Side-chain choices in a minibinder for a helix-turn-helix protein

A tyrosine, offering both an aromatic ring and a hydroxyl group, marks the binding site on our target, a helix-turn-helix protein from Bacillota. Beside it lie proline, alanine and cysteine, with lysines around the rim. All structures and effects on binding described here come from computational prediction, not from laboratory experiments.

Target sequence: MNRIDVIRLKKGLSYGFIAKEAGLTPAYICYLAKGKRTNPSLEAMQKISSALGERVERVFKLNEEREVS

Starting binder, 76 residues: HLHKKTDMTKKKAIEIATQYLRAEQAIKRDGPRMSGKTLSTYRILAERYFEMLMEALSDDETLELIEQVAAEMAAQ

Structure prediction before any mutation:
């Protein structure tokens, strides 16, 4: 699961702001944040992460290990 | 921080979603040829319309409405 919502809410950023900075749509950012869309392109991930001021691997957890609880 | 105090009719929500999508389609279709001023105007409008929906509807309702209206427009 990506960290778009976690990071944007902590920094007070709207989906609209992120979309404007990334050159994407607010709806697409919302879809990604909610997990309703998966597998964004590398370019989209880079632009979103840059808009959030974070590294791509922090936002998109590309190699996150899962713990069973 | 969000309270659902905004009442919005279904007709109004559809109109806003339509205007949001028109702005986004204009950016997608013509954005490379737009002046910076024109592009900024469309992005500000799109941002505003999306936020109006998000203030009145749940996240899921907003996305579902946008998807429904987008599907109708794409059928043209």
């Amino acid at each position: 699961m990506n960290r778009i919502d976690v990071i944007r809410l902590k920094k007070g950023l709207s989906y609209g702001f992120i979309a404007k900075e990334a050159g994407l749509t607010p709806a697409y950012i919302c879809y990604l944040a909610k997990g309703k869309r998966t597998n964004p392109s590398l370019e989209a991930m880079q632009k979103i992460s840059s808009a959030l001021g974070e590294r791509v691997e922090r936002v998109f957890k590309l190699n996150e290990e899962r713990e069973v609880s | 921080h969000l309270h659902k105090k905004t009442d919005m009719t279904k007709k109004k929500a559809i109109e806003i979603a339509t205007q949001y999508l028109r702005a986004e389609q204009a950016i997608k279709r013509d954005g490379p040829r737009m002046s910076g001023k024109t592009l900024s105007t469309y992005r500000i409008l799109a941002e505003r319309y999306f936020e109006m929906l998000m203030e009145a509807l749940s996240d899921d309702e907003t996305l579902e409405l946008i998807e429904q209206v987008a599907a109708e427009m794409a059928a043209q």

The tyrosine is target Tyr15, which forms a nonpolar patch with Pro26, Ala27 and Cys30. In the starting binder, Phe50 of helix 2 covers this patch, flanked by Tyr20 of helix 1 and Leu63 of helix 3. Each candidate is made from, and compared with, the best design so far, called the parent.

Candidate 1. With Glu24Gln, Glu47Ala and Asp59Ala, predicted affinity decreases. In the parent, Glu24 rests on target Thr25, while Glu47 and Asp59 form salt bridges with target Lys20 and Lys34, respectively. The candidate has no reliable placement on the target, and no single substitution can be blamed.

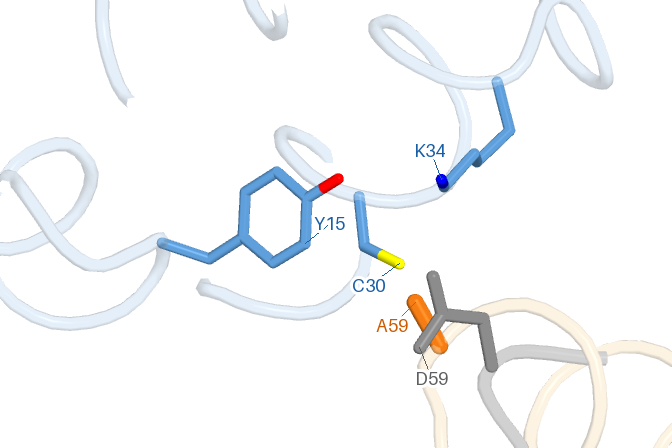
Binder Asp59Ala, with the old side chain in gray, the new one in orange, and target Tyr15, Cys30 and Lys34 in blue. Only one of the repeated predictions is pictured each time, with dashes for its possible hydrogen bonds; a bond that most other predictions lack is treated as absent in the text.

Candidate 2. Asp59Leu alone is expected to give a weaker binder. Leucine resembles aspartate in shape but has no charge to pair with target Lys34. Losing that salt bridge from helix 3 is a plausible cause, although the complex is too uncertain to inspect. The starting design remains the parent.

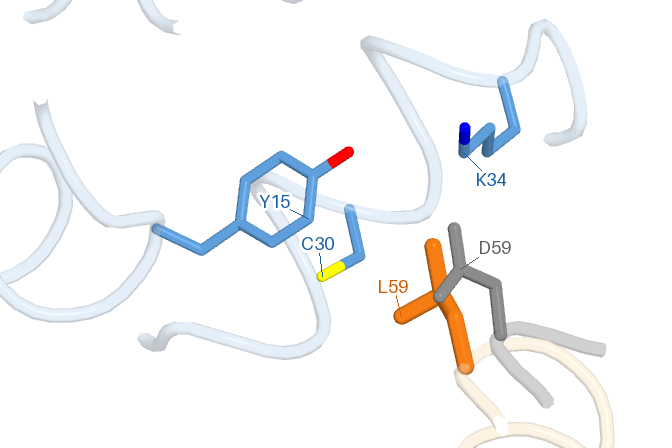
Asp59Leu beside target Tyr15, Cys30 and Lys34.

Candidate 3. Ala46Met and Glu51Asp, both in helix 2, greatly increase predicted affinity. Alanine makes no lasting contact, whereas the longer methionine reaches target Pro26. Glutamate only grazes target Ser14, Tyr15 and Gly16, whereas the shorter aspartate hydrogen-bonds to Ser14. Added packing and better polar geometry may both contribute, and this candidate becomes the parent.

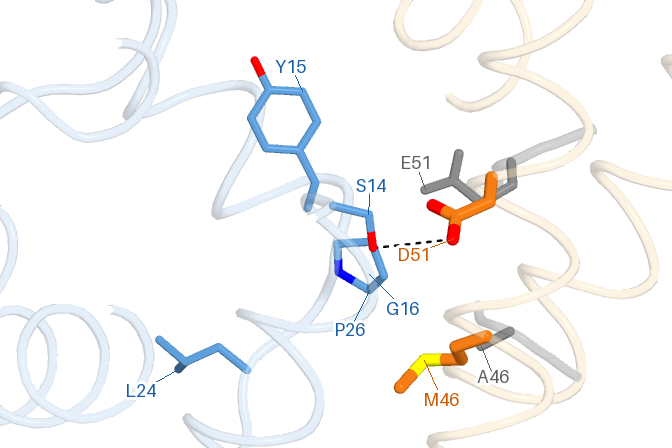
Glu51Asp and Ala46Met with target Ser14, Tyr15, Gly16 and Pro26.

Candidate 4. With Glu47Ala, the modelled interface improves greatly. Alanine still lies against target Gly16 but gives up the salt bridge to Lys20. Binder Ile44 now packs against that lysine, and binder Asp51 gains a hydrogen bond to the Gly16 backbone. A small side chain probably lets helix 2 seat better, outweighing an exposed ion pair. The substitution is carried forward.

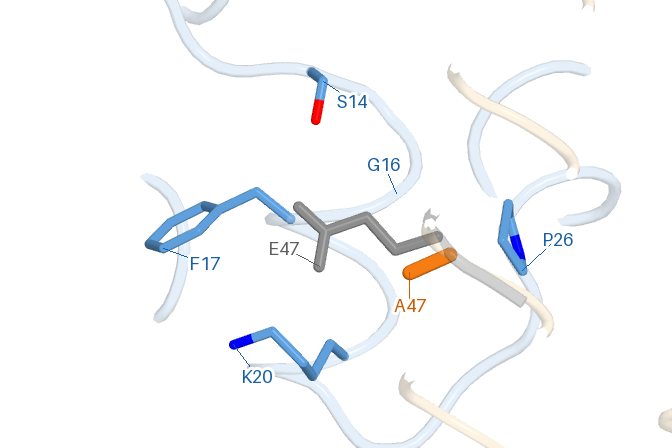
Glu47Ala facing target Gly16, Phe17 and Lys20.

Candidate 5. Combining Lys4Phe, Ile44Ser and Met54Thr increases predicted affinity. Ser44 replaces packing against target Lys20 with a hydrogen bond, and Thr54 largely withdraws from target Tyr15. Binder Asp59 now lies against target Tyr15 and Cys30 and gains a salt bridge to Arg8, perhaps because threonine leaves it room. Binder position 4, in a loop, makes no lasting contact either way. The contributions cannot be separated, and all three substitutions enter the parent.

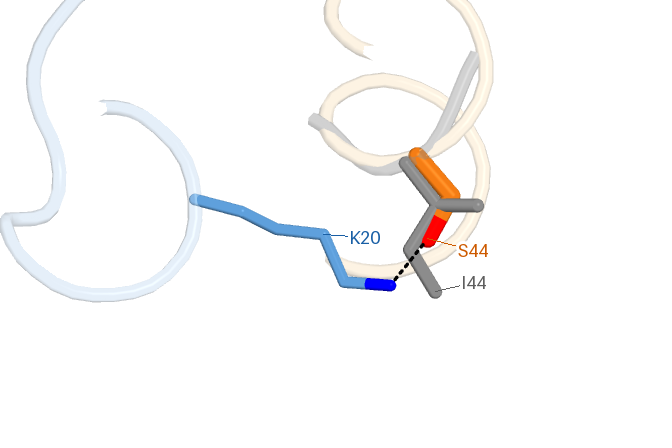
Ile44Ser next to target Lys20.

Candidate 6. Arg43Glu, Leu63Val and Glu67Val are expected to make a much weaker binder. Glu43 only brushes target Gly23, where arginine packs. In helix 3, Val63 keeps target Cys30 and Tyr31 but no longer reaches Ala27, and Val67 cannot maintain the hydrogen bond to Tyr31. Shorter side chains seem to thin the interface in several places, and the parent stays.

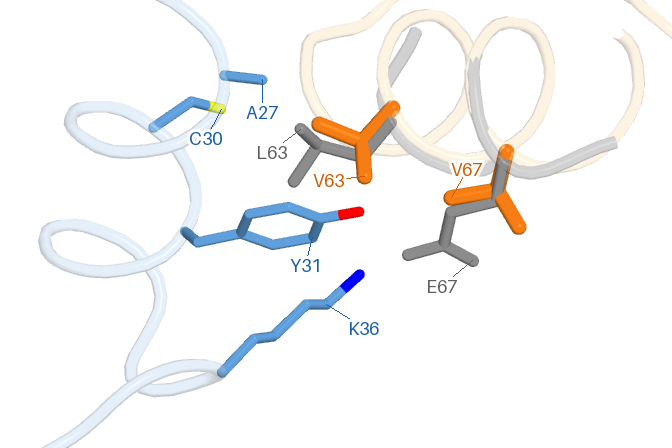
Leu63Val and Glu67Val near target Ala27, Cys30 and Tyr31.

Candidate 7. Phe50Trp decreases predicted affinity. Tryptophan covers the same target patch as phenylalanine, yet binder Asp51 loses its hydrogen bond to target Gly16, and binder Asp59 loses one to target Tyr15. The larger ring probably displaces its neighbors. A residue can thus keep its own contacts while disturbing others.

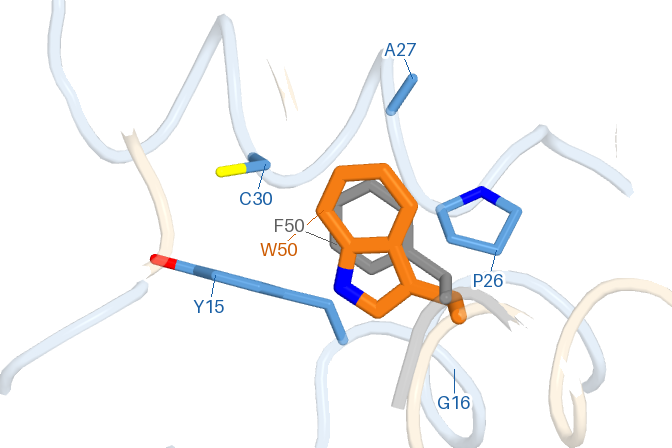
Phe50Trp with target Tyr15, Pro26, Ala27 and Cys30.

Candidate 8. Under Glu24His, Ser44Ala and Asp59Tyr, the modelled interface deteriorates. His24 makes fuller contact with target Thr25, but Ala44 lacks the hydroxyl that bonds to target Lys20. Tyr59 keeps the aspartate's packing partners while trading salt bridges with target Arg8 and Lys34 for a hydrogen bond to Arg8. The polar losses apparently outweigh the gain.

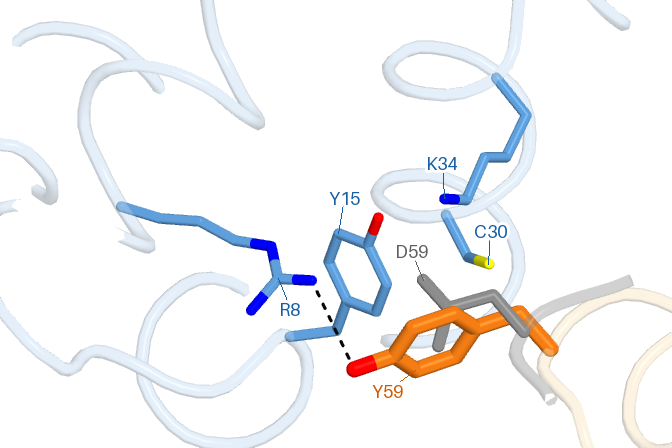
Asp59Tyr among target Arg8, Tyr15, Cys30 and Lys34.

Candidate 9. With Glu24Tyr and Phe50Met, predicted affinity decreases sharply. The binder sits differently: Met50 lies against target Leu9 and Lys10, away from the Tyr15 patch, and Tyr24 loses even the glutamate's light touch on target Thr25. Flexible methionine may anchor the patch less well than a flat ring, although its effect is not isolated.

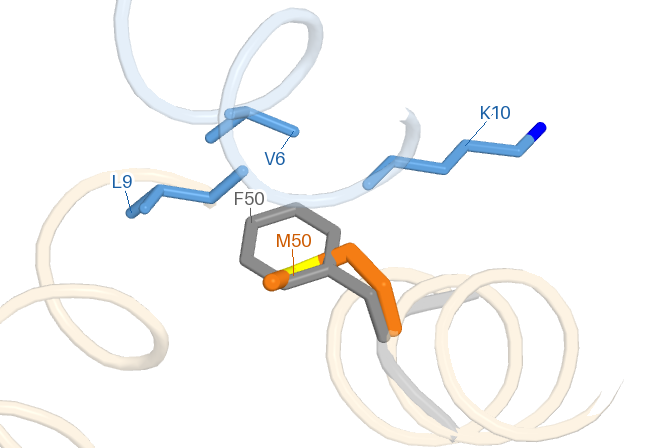
Phe50Met in superimposed designs, with target Val6, Leu9 and Lys10.

Candidate 10. The design carrying Met46Arg, Asp59Leu and Asp60Glu is expected to be a weaker binder. Arg46 keeps target Pro26 and exchanges packing on Thr25 for a hydrogen bond to the Leu24 backbone, while binder Glu24 engages Thr25. Binder position 60 stays marginal. Leu59 still meets target Tyr15 and Cys30 but forfeits the aspartate's salt bridges and hydrogen bond, a likely cost given candidate 2.

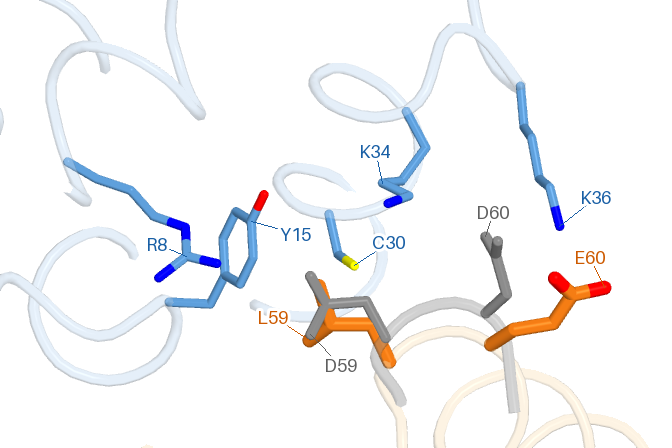
Asp59Leu and Asp60Glu near target Arg8, Tyr15, Lys34 and Lys36.

Candidate 11. Asp51Asn decreases predicted affinity. The amide keeps the hydrogen bond to target Ser14 but loses the one to the Gly16 backbone. Size hardly changes, so chemistry is the likely cause: aspartate is charged and accepts hydrogen bonds at both oxygens, whereas asparagine replaces one oxygen with a donor group.

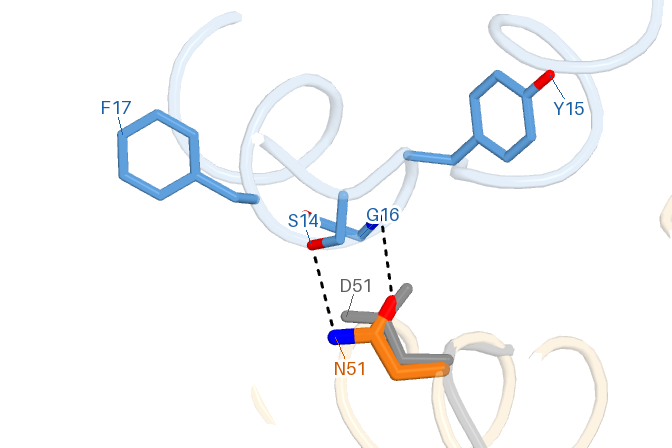
Asp51Asn beside target Ser14, Tyr15, Gly16 and Phe17.

Candidate 12. With Met46Gln, Phe50Leu and Leu63Pro, the modelled interface deteriorates severely. The parent's residues cover the target's nonpolar surface, including Tyr15, Pro26 and Tyr31. Glutamine adds polarity, leucine removes the ring, and proline may disrupt helix 3. No dependable complex emerges, so these explanations rest on chemistry alone.

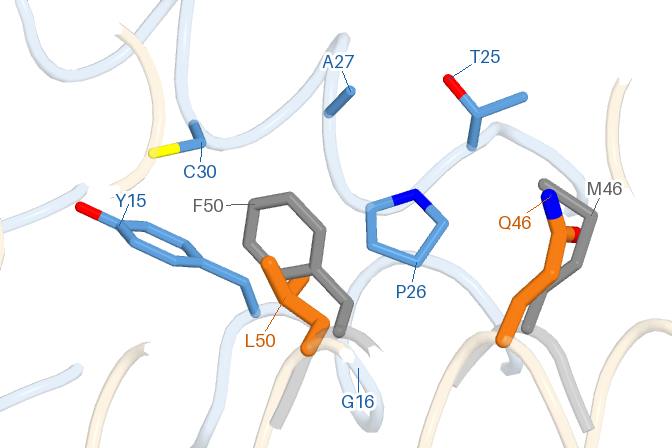
Phe50Leu and Met46Gln with target Tyr15, Thr25, Pro26 and Cys30.

Candidate 13. Pairing Asp51Thr with Asp59Leu is expected to weaken binding. Thr51 loses hold of target Ser14 and Gly16, and Leu59 again offers only packing. Binder Asp60 takes up a salt bridge with target Lys34, and binder Glu24 and Arg43 gain packing, but this apparently does not replace the missing aspartates.

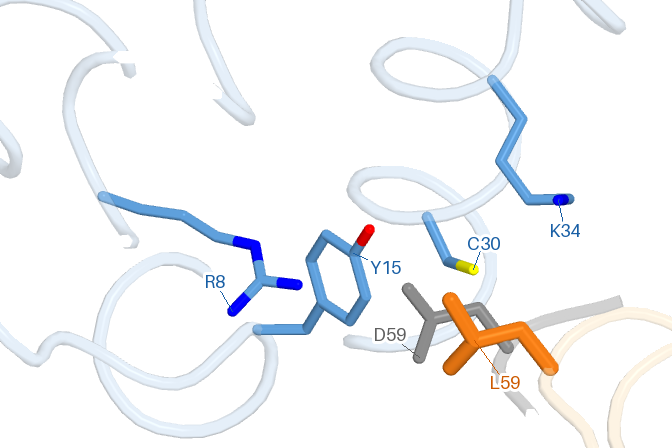
Asp59Leu with target Arg8, Tyr15, Cys30 and Lys34.

Candidate 14. Met46Leu leaves predicted affinity essentially unchanged. Leucine retains target Pro26 and releases Thr25, against which binder Glu24 now rests. Either hydrophobic side chain seems adequate for covering the proline. The parent keeps methionine.

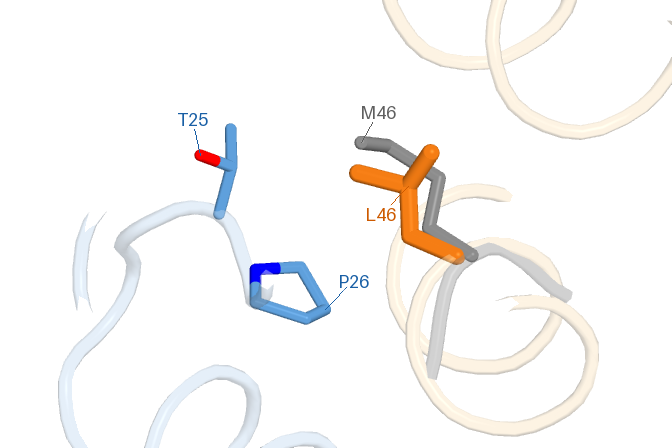
Met46Leu beside target Thr25 and Pro26.

Candidate 15. Ser44Glu, Phe50Met and Asp51Thr together decrease predicted affinity steeply. In the parent, these helix 2 positions bond to target Lys20, cover the Tyr15 patch, and bond to Ser14 and Gly16, respectively. Glutamate could in principle pair with the lysine, but the candidate's placement is too uncertain to show any new contacts.

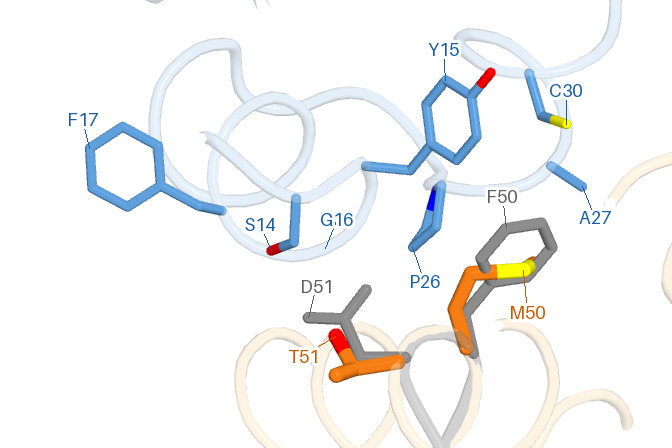
Phe50Met and Asp51Thr in superimposed designs, with target Ser14, Tyr15, Gly16 and Pro26.

Candidate 16. With Phe50Met and Asp51Tyr, the design is expected to be a far weaker binder. Again no trustworthy arrangement is found. Removing the ring from the target's Tyr15 patch while putting bulky tyrosine beside its Ser14 and Gly16 plausibly undoes neighboring anchors at once.

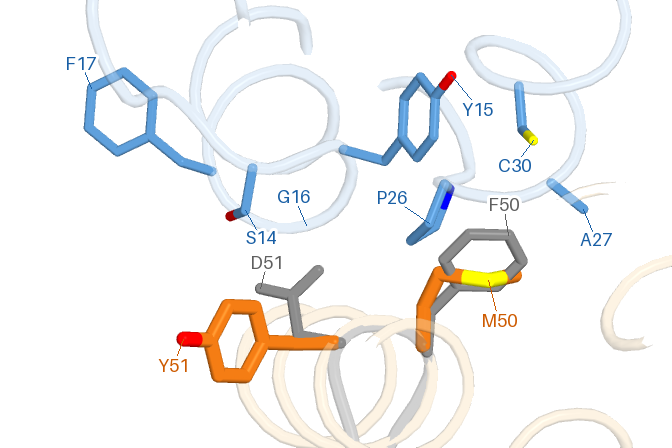
Phe50Met and Asp51Tyr in superimposed designs, with target Ser14, Tyr15, Gly16 and Cys30.

Candidate 17. After Glu24Gln, the modelled interface is about as good as before. Acid and amide alike only skim target Thr25, suggesting that charge matters little at this helix 1 position. The parent is retained.

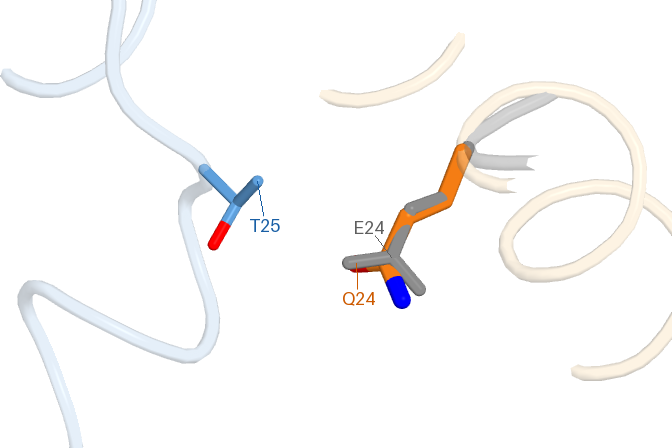
Glu24Gln next to target Thr25.

The best design overall is candidate 5, which carries Lys4Phe, Ile44Ser, Ala46Met, Glu47Ala, Glu51Asp and Met54Thr. Its interface is modelled with confidence, and it is expected to be a far stronger binder than the start.

Final sequence: HLHFKTDMTKKKAIEIATQYLRAEQAIKRDGPRMSGKTLSTYRSLMARYFDMLTEALSDDETLELIEQVAAEMAAQ

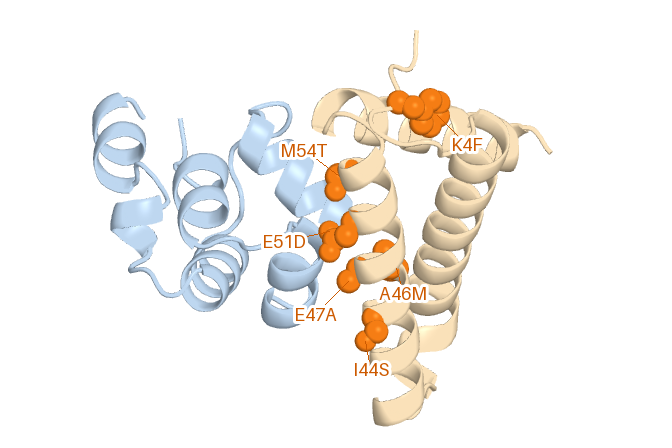
The final complex, with the target in pale blue, the binder in pale orange, and side chains that differ from the start as orange spheres.

For this target, the predictions favor a closely fitted nonpolar center. Binder Phe50 covers target Tyr15, Pro26, Ala27 and Cys30, and methionine or leucine at binder position 46 adds packing on Pro26. Binder Leu63 and Glu67 hold target Tyr31, while binder Tyr20 bonds to the target's Ala27 backbone, although none of these three is tested alone.

Around that center, the predictions favor short side chains: Ala47 against target Gly16, Asp51 bonding to target Ser14 and Gly16, Asp59 pairing with target Arg8 and Lys34 and, less certainly, Ser44 at target Lys20. They argue against enlarging or removing the ring at binder position 50, neutralizing either of those aspartates, or restoring glutamate at position 47 for the sake of a salt bridge.